User: The target is a YdhG-like domain-containing protein from Alphaproteobacteria.

Target sequence: MSDVQAYLDALPSVTRDSIDALRSIVKAAGPDLHESIKWNAPSFALDCEDRITLGVERKGGVRAVLHRGSKRVEDHFTFDDPDGLAKWPSPDRGVLIFADASAVNANRQSLKILFTRWLEATH

Starting nanobody, numbered sequentially like the target: QVQLQESGGGLVQAGGSLRLSCAASGRNVFTYSIGWFRQAPGKEREFVATIIAFSTTTYYTDSVKGRFTISRDNAKNTVYLQMNSLKPDDTAVYYCAATDDYGDVTTKPSEYDYWGQGTQVTVSS

Predicted starting complex, target first:
């Protein structure tokens, strides 16, 4: 049993469905990503650097965090989110929050485009 | 959830330096925005500095910019506040606090869910 499958099996079914919906979109956006459990949640790495990390919201719901990993990077990184799908507390960290799988799936195509662009911008 | 413990406070003369530590346990500090707040006698708790979850981005209140530096050591699961050029007005109990509300930069004490017990900093003239 993989660490990701063990994580999923421990979730309540509603939460599991929501995380699986996000995982499906991320995998579609980046077929070369490596998925592992980091920071107690599924995290997706490109070339050994984590780029998208999922999570369960303490107040209910699920999240996807767009980030450039824990390693410091000095540059003038910018990224455009024209549809405002995420909140951006910093230029290289975006946070998306969804109440449930229905909310995730309602945004499926827009999320796939956003995640694809994110992975291209951070490769 | 996450537990926080401050250390490094003490008595220092004006112009001196101190480094405060906020040791975290139970959860990885990288996944929280960690803020430093301070409270002088008879005053409300005020924002000092924050380092943003999943990021290296930091914010400071105007009165400490250029003098204080917040940093995070993920390997030690600890956040630091380096305080240079200390002034008597910096005298306060300093608290570290954590939030896992990842959507906003927050400078308000009410937005933080987890708090340490505080460490006293006293700056003599």
């Amino acid at each position: 049993m993989s660490d990701v499958q063990a994580y999923l099996d421990a979730l309540p079914s509603v939460t599991r469905d929501s995380i699986d919906a996000l995982r499906s979109i991320v995998k579609a956006a980046g077929p070369d990503l490596h998925e592992s459990i980091k920071w107690n949640a599924p995290s997706f790495a490109l070339d050994c650097e984590d780029r998208i990390t999922l999570g369960v919201e303490r107040k209910g719901g699920v999240r996807a965090v767009l980030h450039r990993g824990s390693k410091r990077v000095e540059d003038h990184f910018t990224f455009d989110d024209p549809d405002g799908l995420a909140k951006w507390p910093s230029p290289d960290r975006g946070v998306l929050i969804f109440a449930d799988a229905s909310a995730v799936n309602a945004n499926r195509q827009s999320l796939k485009i956003l995640f694809t662009r994110w992975l291209e911008a951070t490769h | 959830q996450v537990q926080l413990q401050e250390s490094g406070g003490g008595l220092v003369q004006a112009g001196g330096s101190l480094r405060l530590s906020c040791a975290a346990s139970g959860r990885n500090v990288f996944t929280y925005s960690i803020g430093w707040f301070r409270q002088a006698p008879g005053k409300e708790r005020e924002f000092v500095a924050t380092i943003i979850a999943f990021s290296t981005t930091t914010y400071y209140t105007d009165s400490v910019k250029g003098r204080f530096t917040i940093s995070r050591d993920n390997a030690k699961n600890t956040v630091y506040l380096q305080m240079n050029s200390l002034k008597p007005d910096d005298t306060a109990v300093y608290y570290c606090a954590a939030t896992d509300d990842y959507g906003d930069v927050t400078t308000k004490p009410s937005e933080y869910d987890y708090w340490g017990q505080g460490t006293q900093v006293t700056v003599s003239s």

None of these binders has been made or tested, so every structure and binding effect is a prediction.

Which direction does affinity move with the binder substitutions Phe30 to Leu and Thr56 to Val?

Model: Sharply downward, as predicted. In the starting design, our baseline, Phe30 in CDR1 rests against the target's Trp39, Gly69 and Ser70, and Thr56 in CDR2 against its Arg72. The mutant has no reliable docking position. Leucine may fit poorly where a flat ring sat, but either substitution could be responsible.

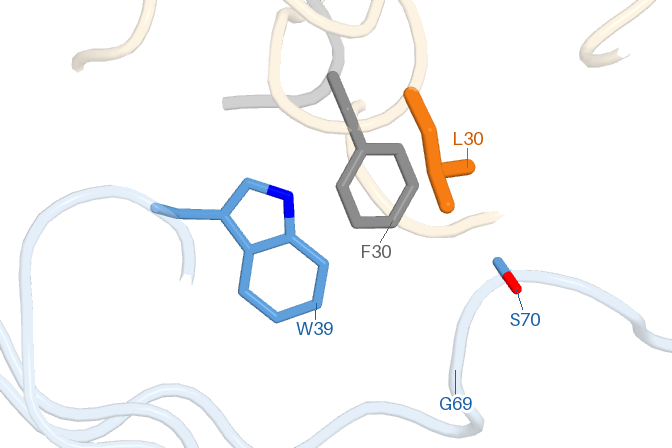
Phe30 to Leu near the target's Trp39, Gly69 and Ser70, with old side chains gray, new ones orange and target residues blue. Only one of the repeated predictions is pictured each time, with dashes for its possible hydrogen bonds; the description keeps to bonds found in a majority of the models.

User: Do Arg27 to Asn and Phe54 to Met make the binder stickier?

Model: No, it is predicted to be less sticky. Asn27 in CDR1 gains a hydrogen bond to the target's Asn40, as does the binder's Thr57 to target Ser90. Met54 in CDR2 keeps phenylalanine's contacts with target Trp39, Thr53, Val65 and His67 but loses Arg93. Perhaps a flexible chain fills this site less well than a ring.

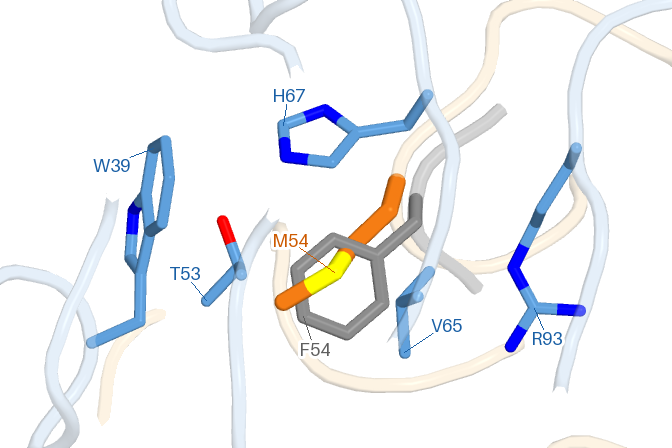
Phe54 to Met among the target's Trp39, Thr53, Val65, His67 and Arg93.

User: Any binding benefit from Phe30 to Asn with Phe54 to Tyr?

Model: None. The pair is a large predicted liability, with no dependable bound structure. Both rings that lie against the target's Trp39 change: one becomes a small amide, and the other gains a hydroxyl that may be hard to accommodate.

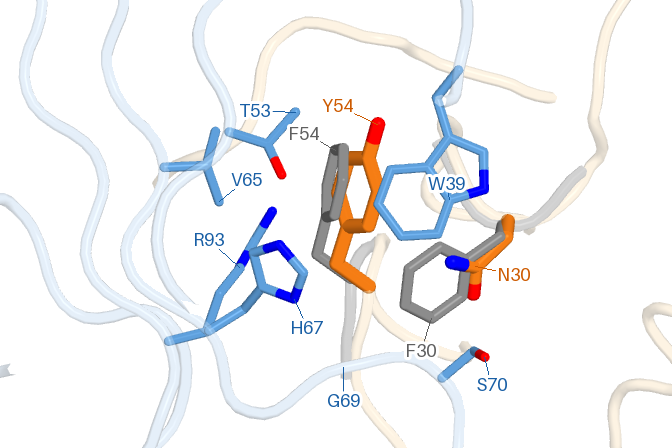
Phe30 to Asn and Phe54 to Tyr, overlaid on the baseline pose near target Trp39, Val65 and His67.

User: Which way does affinity go with Phe30 to His and Thr31 to Tyr?

Model: Far downward in the prediction, and the binder's placement becomes uncertain. Both original CDR1 residues touch the target's Trp39. Histidine is more polar than phenylalanine, and tyrosine much bulkier than threonine, so either might spoil that fit.

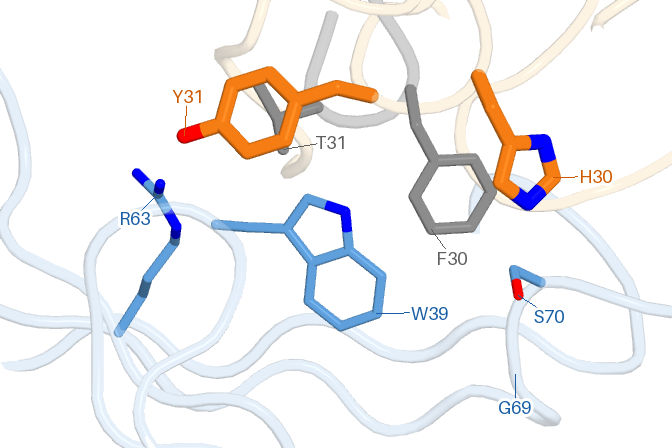
Phe30 to His and Thr31 to Tyr beside the target's Trp39, Arg63, Gly69 and Ser70.

User: Is the binder stickier with Ser33 to Asp and Ile52 to Glu?

Model: Yes, it is predicted to be stickier. Ser33 in CDR1 only grazes the target's Arg93, whereas Asp33 forms a salt bridge with it. In CDR2, Glu52 trades isoleucine's contact with target Pro89 for a salt bridge to Arg93 and a hydrogen bond to Ser90. Pairing acids with that positive charge apparently outweighs the packing lost by the binder's Phe54 and Thr57. This mutant becomes the baseline.

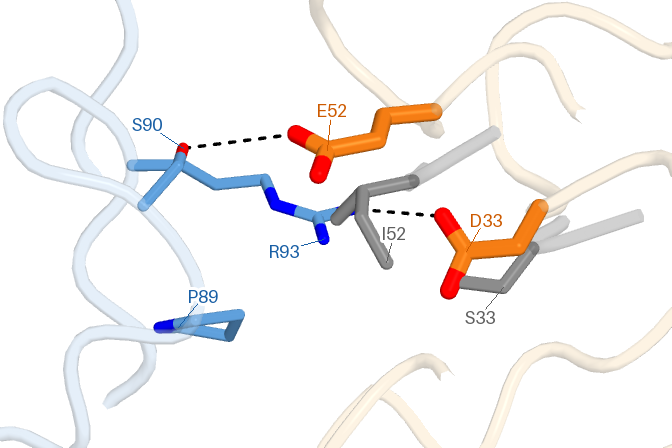
Ser33 to Asp and Ile52 to Glu around the target's Pro89, Ser90 and Arg93.

User: Does binding benefit from Phe30 to Glu and Phe54 to Asn?

Model: No, the predicted harm is large, and no credible complex emerges. In this baseline, Phe30 meets the target's Trp39, His67, Gly69 and Ser70, while Phe54 meets its Thr53, Val65 and His67. Polar replacements probably cannot supply the same hydrophobic packing.

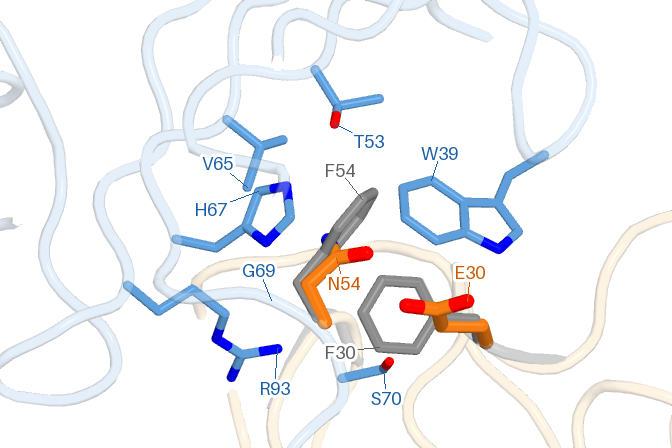
Phe30 to Glu and Phe54 to Asn, overlaid on the baseline pose near target Trp39, Val65 and His67.

User: Where does affinity head with Asp101 to Ser and Gly103 to Glu, both in CDR3?

Model: Downward, by the prediction. Neither residue at binder position 101 holds a lasting contact. Gly103 brushes the target's Lys87 and Pro89, and Glu103 makes a salt bridge to Lys87. The contacts don't explain the decline, and they show that a new salt bridge guarantees nothing.

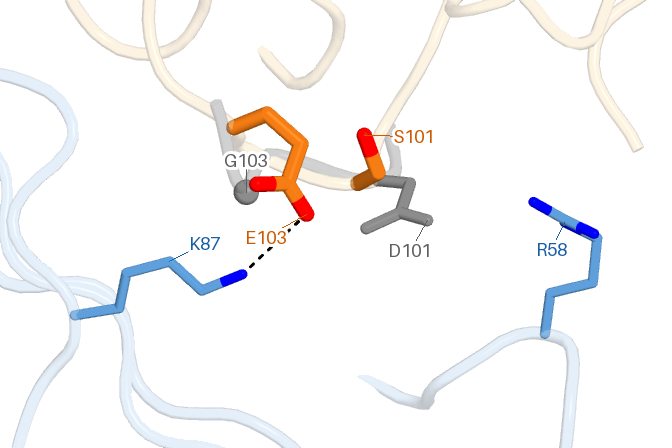
Asp101 to Ser and Gly103 to Glu with the target's Arg58 and Lys87.

User: Do Thr56 to Pro, Thr57 to Ser and Tyr102 to Val make it stickier?

Model: Yes, the modelled binder is stickier. Pro56 extends threonine's contact with target Arg72 to Ser70 and Lys71, and may stiffen CDR2. Position 57 stays clear of the target. Val102 in CDR3 gives up tyrosine's contact with target Arg63, keeps Val95, and hydrogen-bonds through the backbone to Arg93.

The binder's Asp104 also gains a salt bridge to target Lys87, although Asp33 loses its bridge and Glu52 its bond to target Ser90. The credit can't be divided, and all three substitutions enter the baseline.

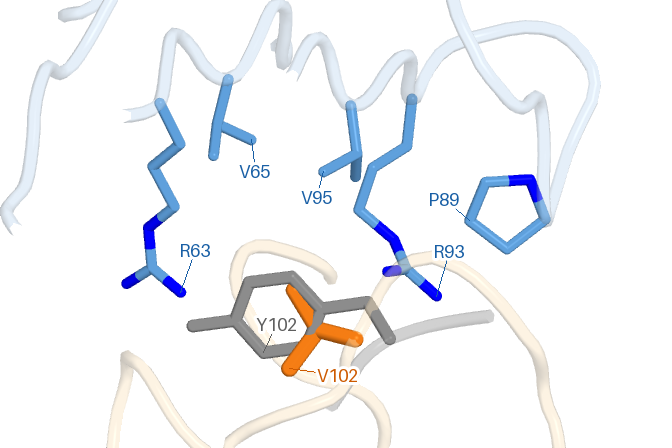
Tyr102 to Val near the target's Arg63, Arg93 and Val95.

User: Any benefit from Asp33 to Thr, Asp100 to Glu and Tyr114 to Phe?

Model: None, and the predicted loss is large. Thr33 drops aspartate's faint contact with the target's Arg93. In CDR3, Glu100 preserves the salt bridge to target Arg58, but Phe114 lacks the hydroxyl that hydrogen-bonded to that arginine. The missing bond and the missing charge near Arg93 are both plausible causes.

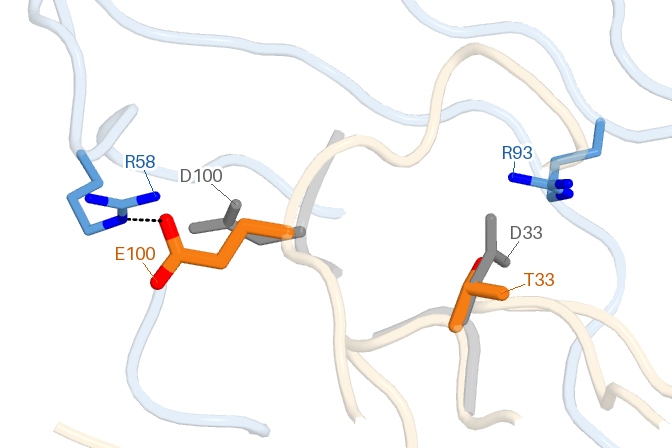
Asp33 to Thr and Asp100 to Glu with the target's Arg58 and Arg93.

User: Which direction does affinity take with Thr31 to Gly and Gly103 to Thr?

Model: The computed direction is downward. Gly31 loses threonine's packing against the target's Trp39 and only skims Arg63. Thr103 settles against target Lys87 and Val95, which glycine scarcely reaches. The binder's Arg27 and Asp100 also add packing, so the lost tryptophan contact looks the likelier cost.

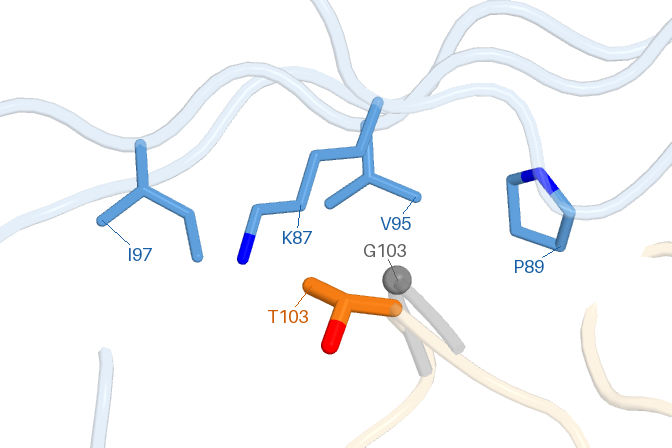
Gly103 to Thr beside the target's Lys87, Pro89, Val95 and Ile97.

User: Do Thr31 to Ile, Phe54 to Leu and Gly103 to Tyr add stickiness?

Model: No, the mutant is predicted to be much less sticky, and it docks differently. Ile31 touches target Trp39 and Ser70, with a backbone hydrogen bond to Trp39. Leu54 covers much of phenylalanine's site, exchanging target Arg63 for Trp39. Tyr103 ends up at target Asn40, suggesting that its ring may not fit glycine's place by Lys87 and Val95.

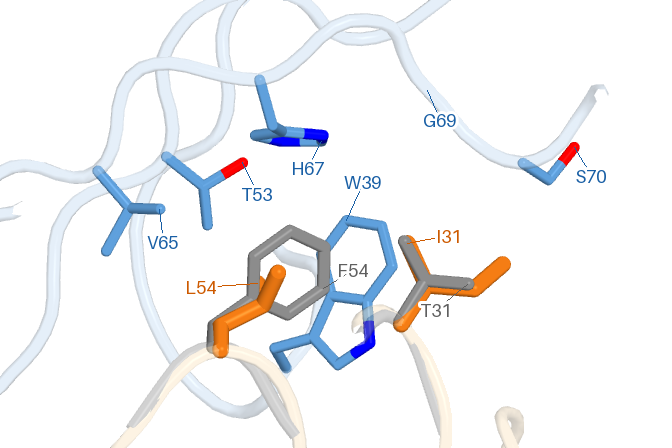
Thr31 to Ile and Phe54 to Leu near target Trp39, Val65 and His67, with the baseline overlaid on the mutant's pose.

User: Is there a benefit from Asn28 to Asp, Phe30 to Leu and Ala53 to Trp?

Model: No, they are a severe predicted liability, leaving no trustworthy pose. The binder's Asn28 and Phe30 both lean on target Trp39, and Ala53 in CDR2 makes a backbone hydrogen bond to target Arg93. The added charge, the missing ring or tryptophan's bulk could each disrupt this arrangement.

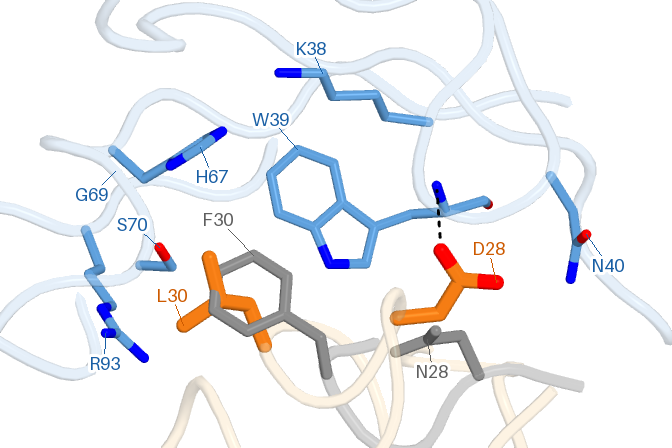
Asn28 to Asp and Phe30 to Leu near the target's Trp39, Asn40 and His67.

User: How does affinity move with Pro56 to Phe, Gly103 to Tyr and Val105 to Arg?

Model: Steeply downward in the model. The binder shifts, and none of the new side chains holds a contact. Proline's packing on target Ser70, Lys71 and Arg72 disappears, along with the hydrogen bonds from Val102 to target Arg93 and Tyr114 to target Arg58. Bulk may be the problem, and Arg105 also puts positive charge where valine sat near Arg93.

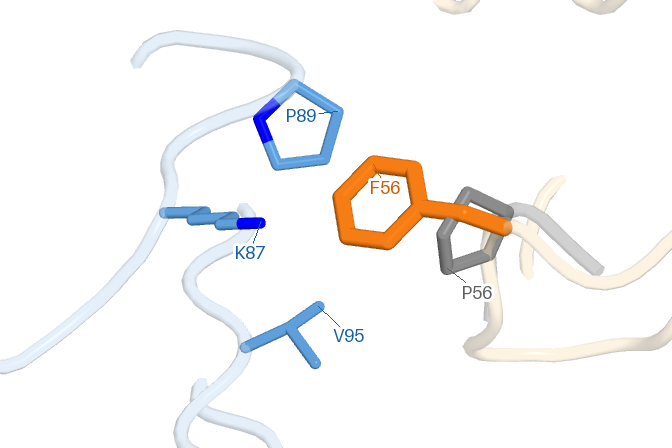
Pro56 to Phe, with the baseline overlaid on the mutant's pose and target Lys87, Pro89 and Val95 drawn.

User: Do Phe30 to Tyr and Asp100 to Phe make the binder stickier?

Model: No, far less sticky by prediction, with no convincing bound position. Phe100 cannot make aspartate's salt bridge to the target's Arg58, and Tyr30 brings a hydroxyl into the site by target Trp39 and His67. Either might be enough.

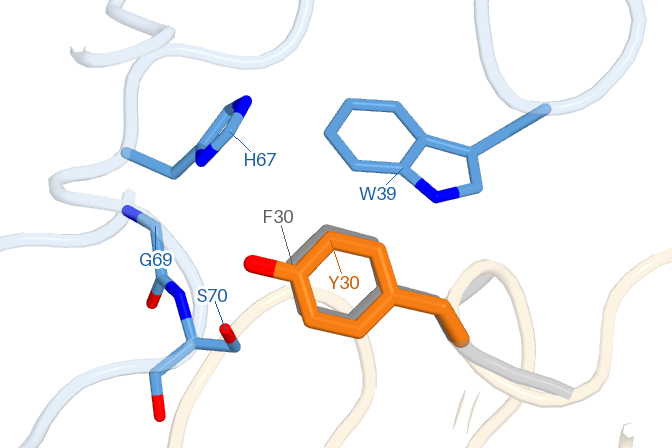
Phe30 to Tyr, overlaid on the baseline pose near target Trp39, His67, Gly69 and Ser70.

User: Any binding benefit from Val102 to Leu and Gly103 to Thr?

Model: Yes, a predicted benefit, and both join the baseline. Leu102 keeps the backbone bond to target Arg93 but no longer packs on Val95, while Thr103 now rests on target Val95 and Lys87. Asp33 regains its bridge to target Arg93, Glu52 its bond to Ser90, and Phe54 its contact with Trp39. Pro56 loses target Ser70 and Lys71, and Asp104 its bridge to Lys87.

Thr103 also appears in the earlier mutant with Gly31, so that decline may stem from position 31, or threonine may need leucine beside it.

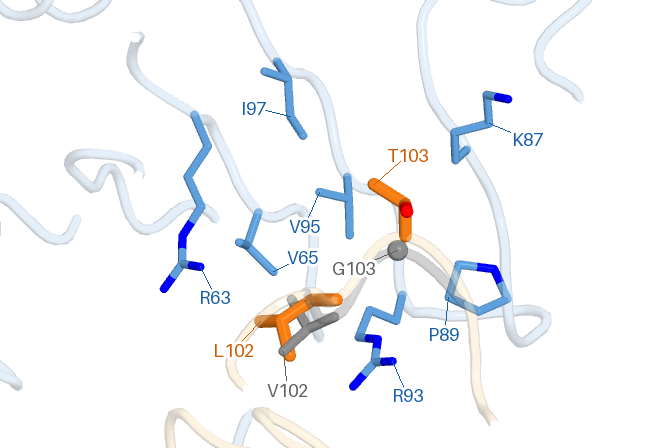
Val102 to Leu and Gly103 to Thr near the target's Lys87, Arg93 and Val95.

User: Which way does affinity shift with Glu52 to Leu and Leu102 to Glu?

Model: Strongly downward, as modelled. Leu52 touches the target's Pro89 but forfeits the salt bridge to Arg93 and the hydrogen bond to Ser90. Glu102 loses the backbone bond to Arg93 and forms no bridge in return. Small gains at the binder's Phe30, Phe54 and Ser55 don't compensate, which suggests that the acid's location matters.

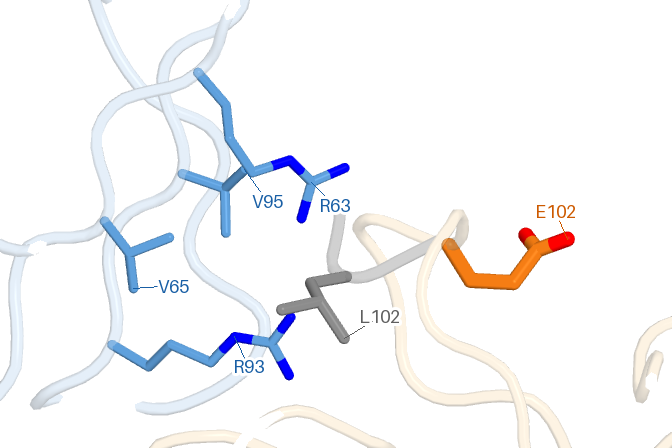
Leu102 to Glu among the target's Arg63, Val65, Arg93 and Val95.

User: Is it stickier with Asp33 to Glu, Phe54 to Gly and Leu102 to Phe?

Model: No, it is expected to be much less sticky, and its pose is unresolved. Gly54 removes the ring lying against target Trp39, Thr53, Val65 and His67, which is the most obvious suspect. The larger Glu33 and Phe102 could also disturb the bonds to target Arg93.

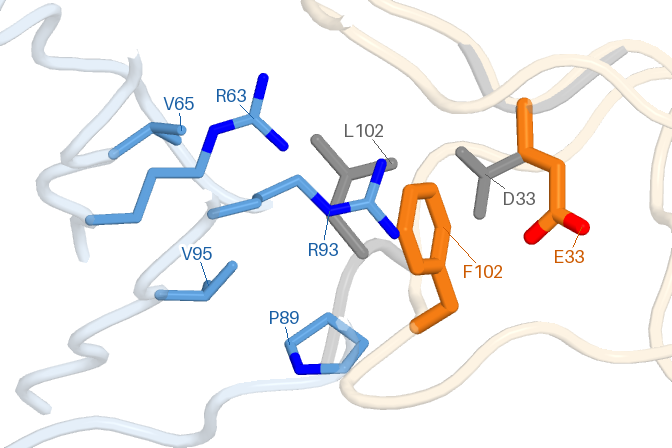
Asp33 to Glu and Leu102 to Phe, overlaid on the baseline pose near target Arg63, Arg93 and Val95.

User: Any benefit from Arg27 to His and Glu52 to Asp?

Model: No benefit and no harm are predicted, so the baseline stands. His27 loses a marginal contact with the target's Asn40. The shorter Asp52 gives up the bonds to target Ser90 and Arg93, and Leu102 loses its backbone bond, while Pro56 regains target Ser70. The contacts don't explain the even result, though keeping negative charge near Arg93 may help.

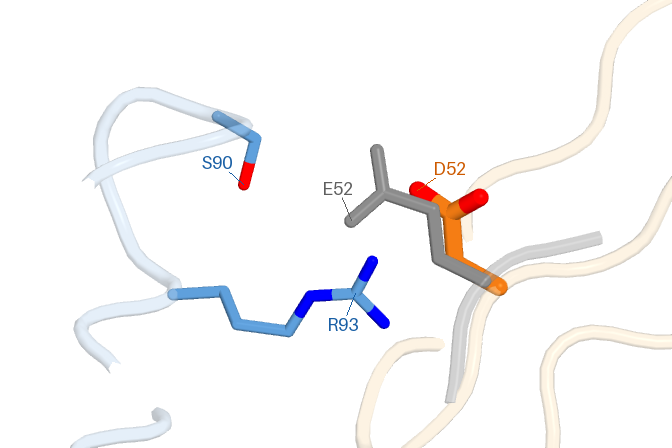
Glu52 to Asp beside the target's Ser90 and Arg93.

User: Which design is best overall?

Model: The current baseline, which is predicted to bind far better than the start, with a confidently modelled interface. It carries Ser33 to Asp, Ile52 to Glu, Thr56 to Pro, Thr57 to Ser, Tyr102 to Leu and Gly103 to Thr.

Final sequence: QVQLQESGGGLVQAGGSLRLSCAASGRNVFTYDIGWFRQAPGKEREFVATIEAFSPSTYYTDSVKGRFTISRDNAKNTVYLQMNSLKPDDTAVYYCAATDDLTDVTTKPSEYDYWGQGTQVTVSS

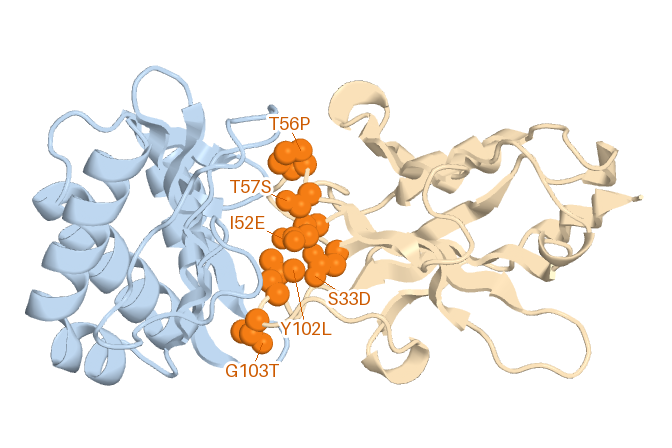
The whole final complex, with the target pale blue, the binder pale orange and side chains that differ from the start as orange spheres.

User: What does this target want from a binder?

Model: The predictions favor hydrophobic packing around the target's Trp39 and acids facing its Arg93 and Arg58. Because the substitutions come in groups, each position's role is an inference.

For packing, they favor phenylalanine at binder positions 30 and 54, with Asn28 and Thr31 also against target Trp39. At target Arg93, they favor Asp33 and an acid at 52, supported by backbone bonds from Ala53 and Leu102. At target Arg58, they favor keeping Asp100, Asp113 and the hydroxyl of Tyr114. Modest side chains suit the remaining sites: Pro56 by target Arg72, aliphatic Leu102, and Thr103 against target Lys87 and Val95.

They disfavor replacing either phenylalanine, removing the acids that face those arginines, placing large aromatics at binder positions 53, 56 or 103, and adding glutamate at 102 or 103 merely because a positive charge is nearby.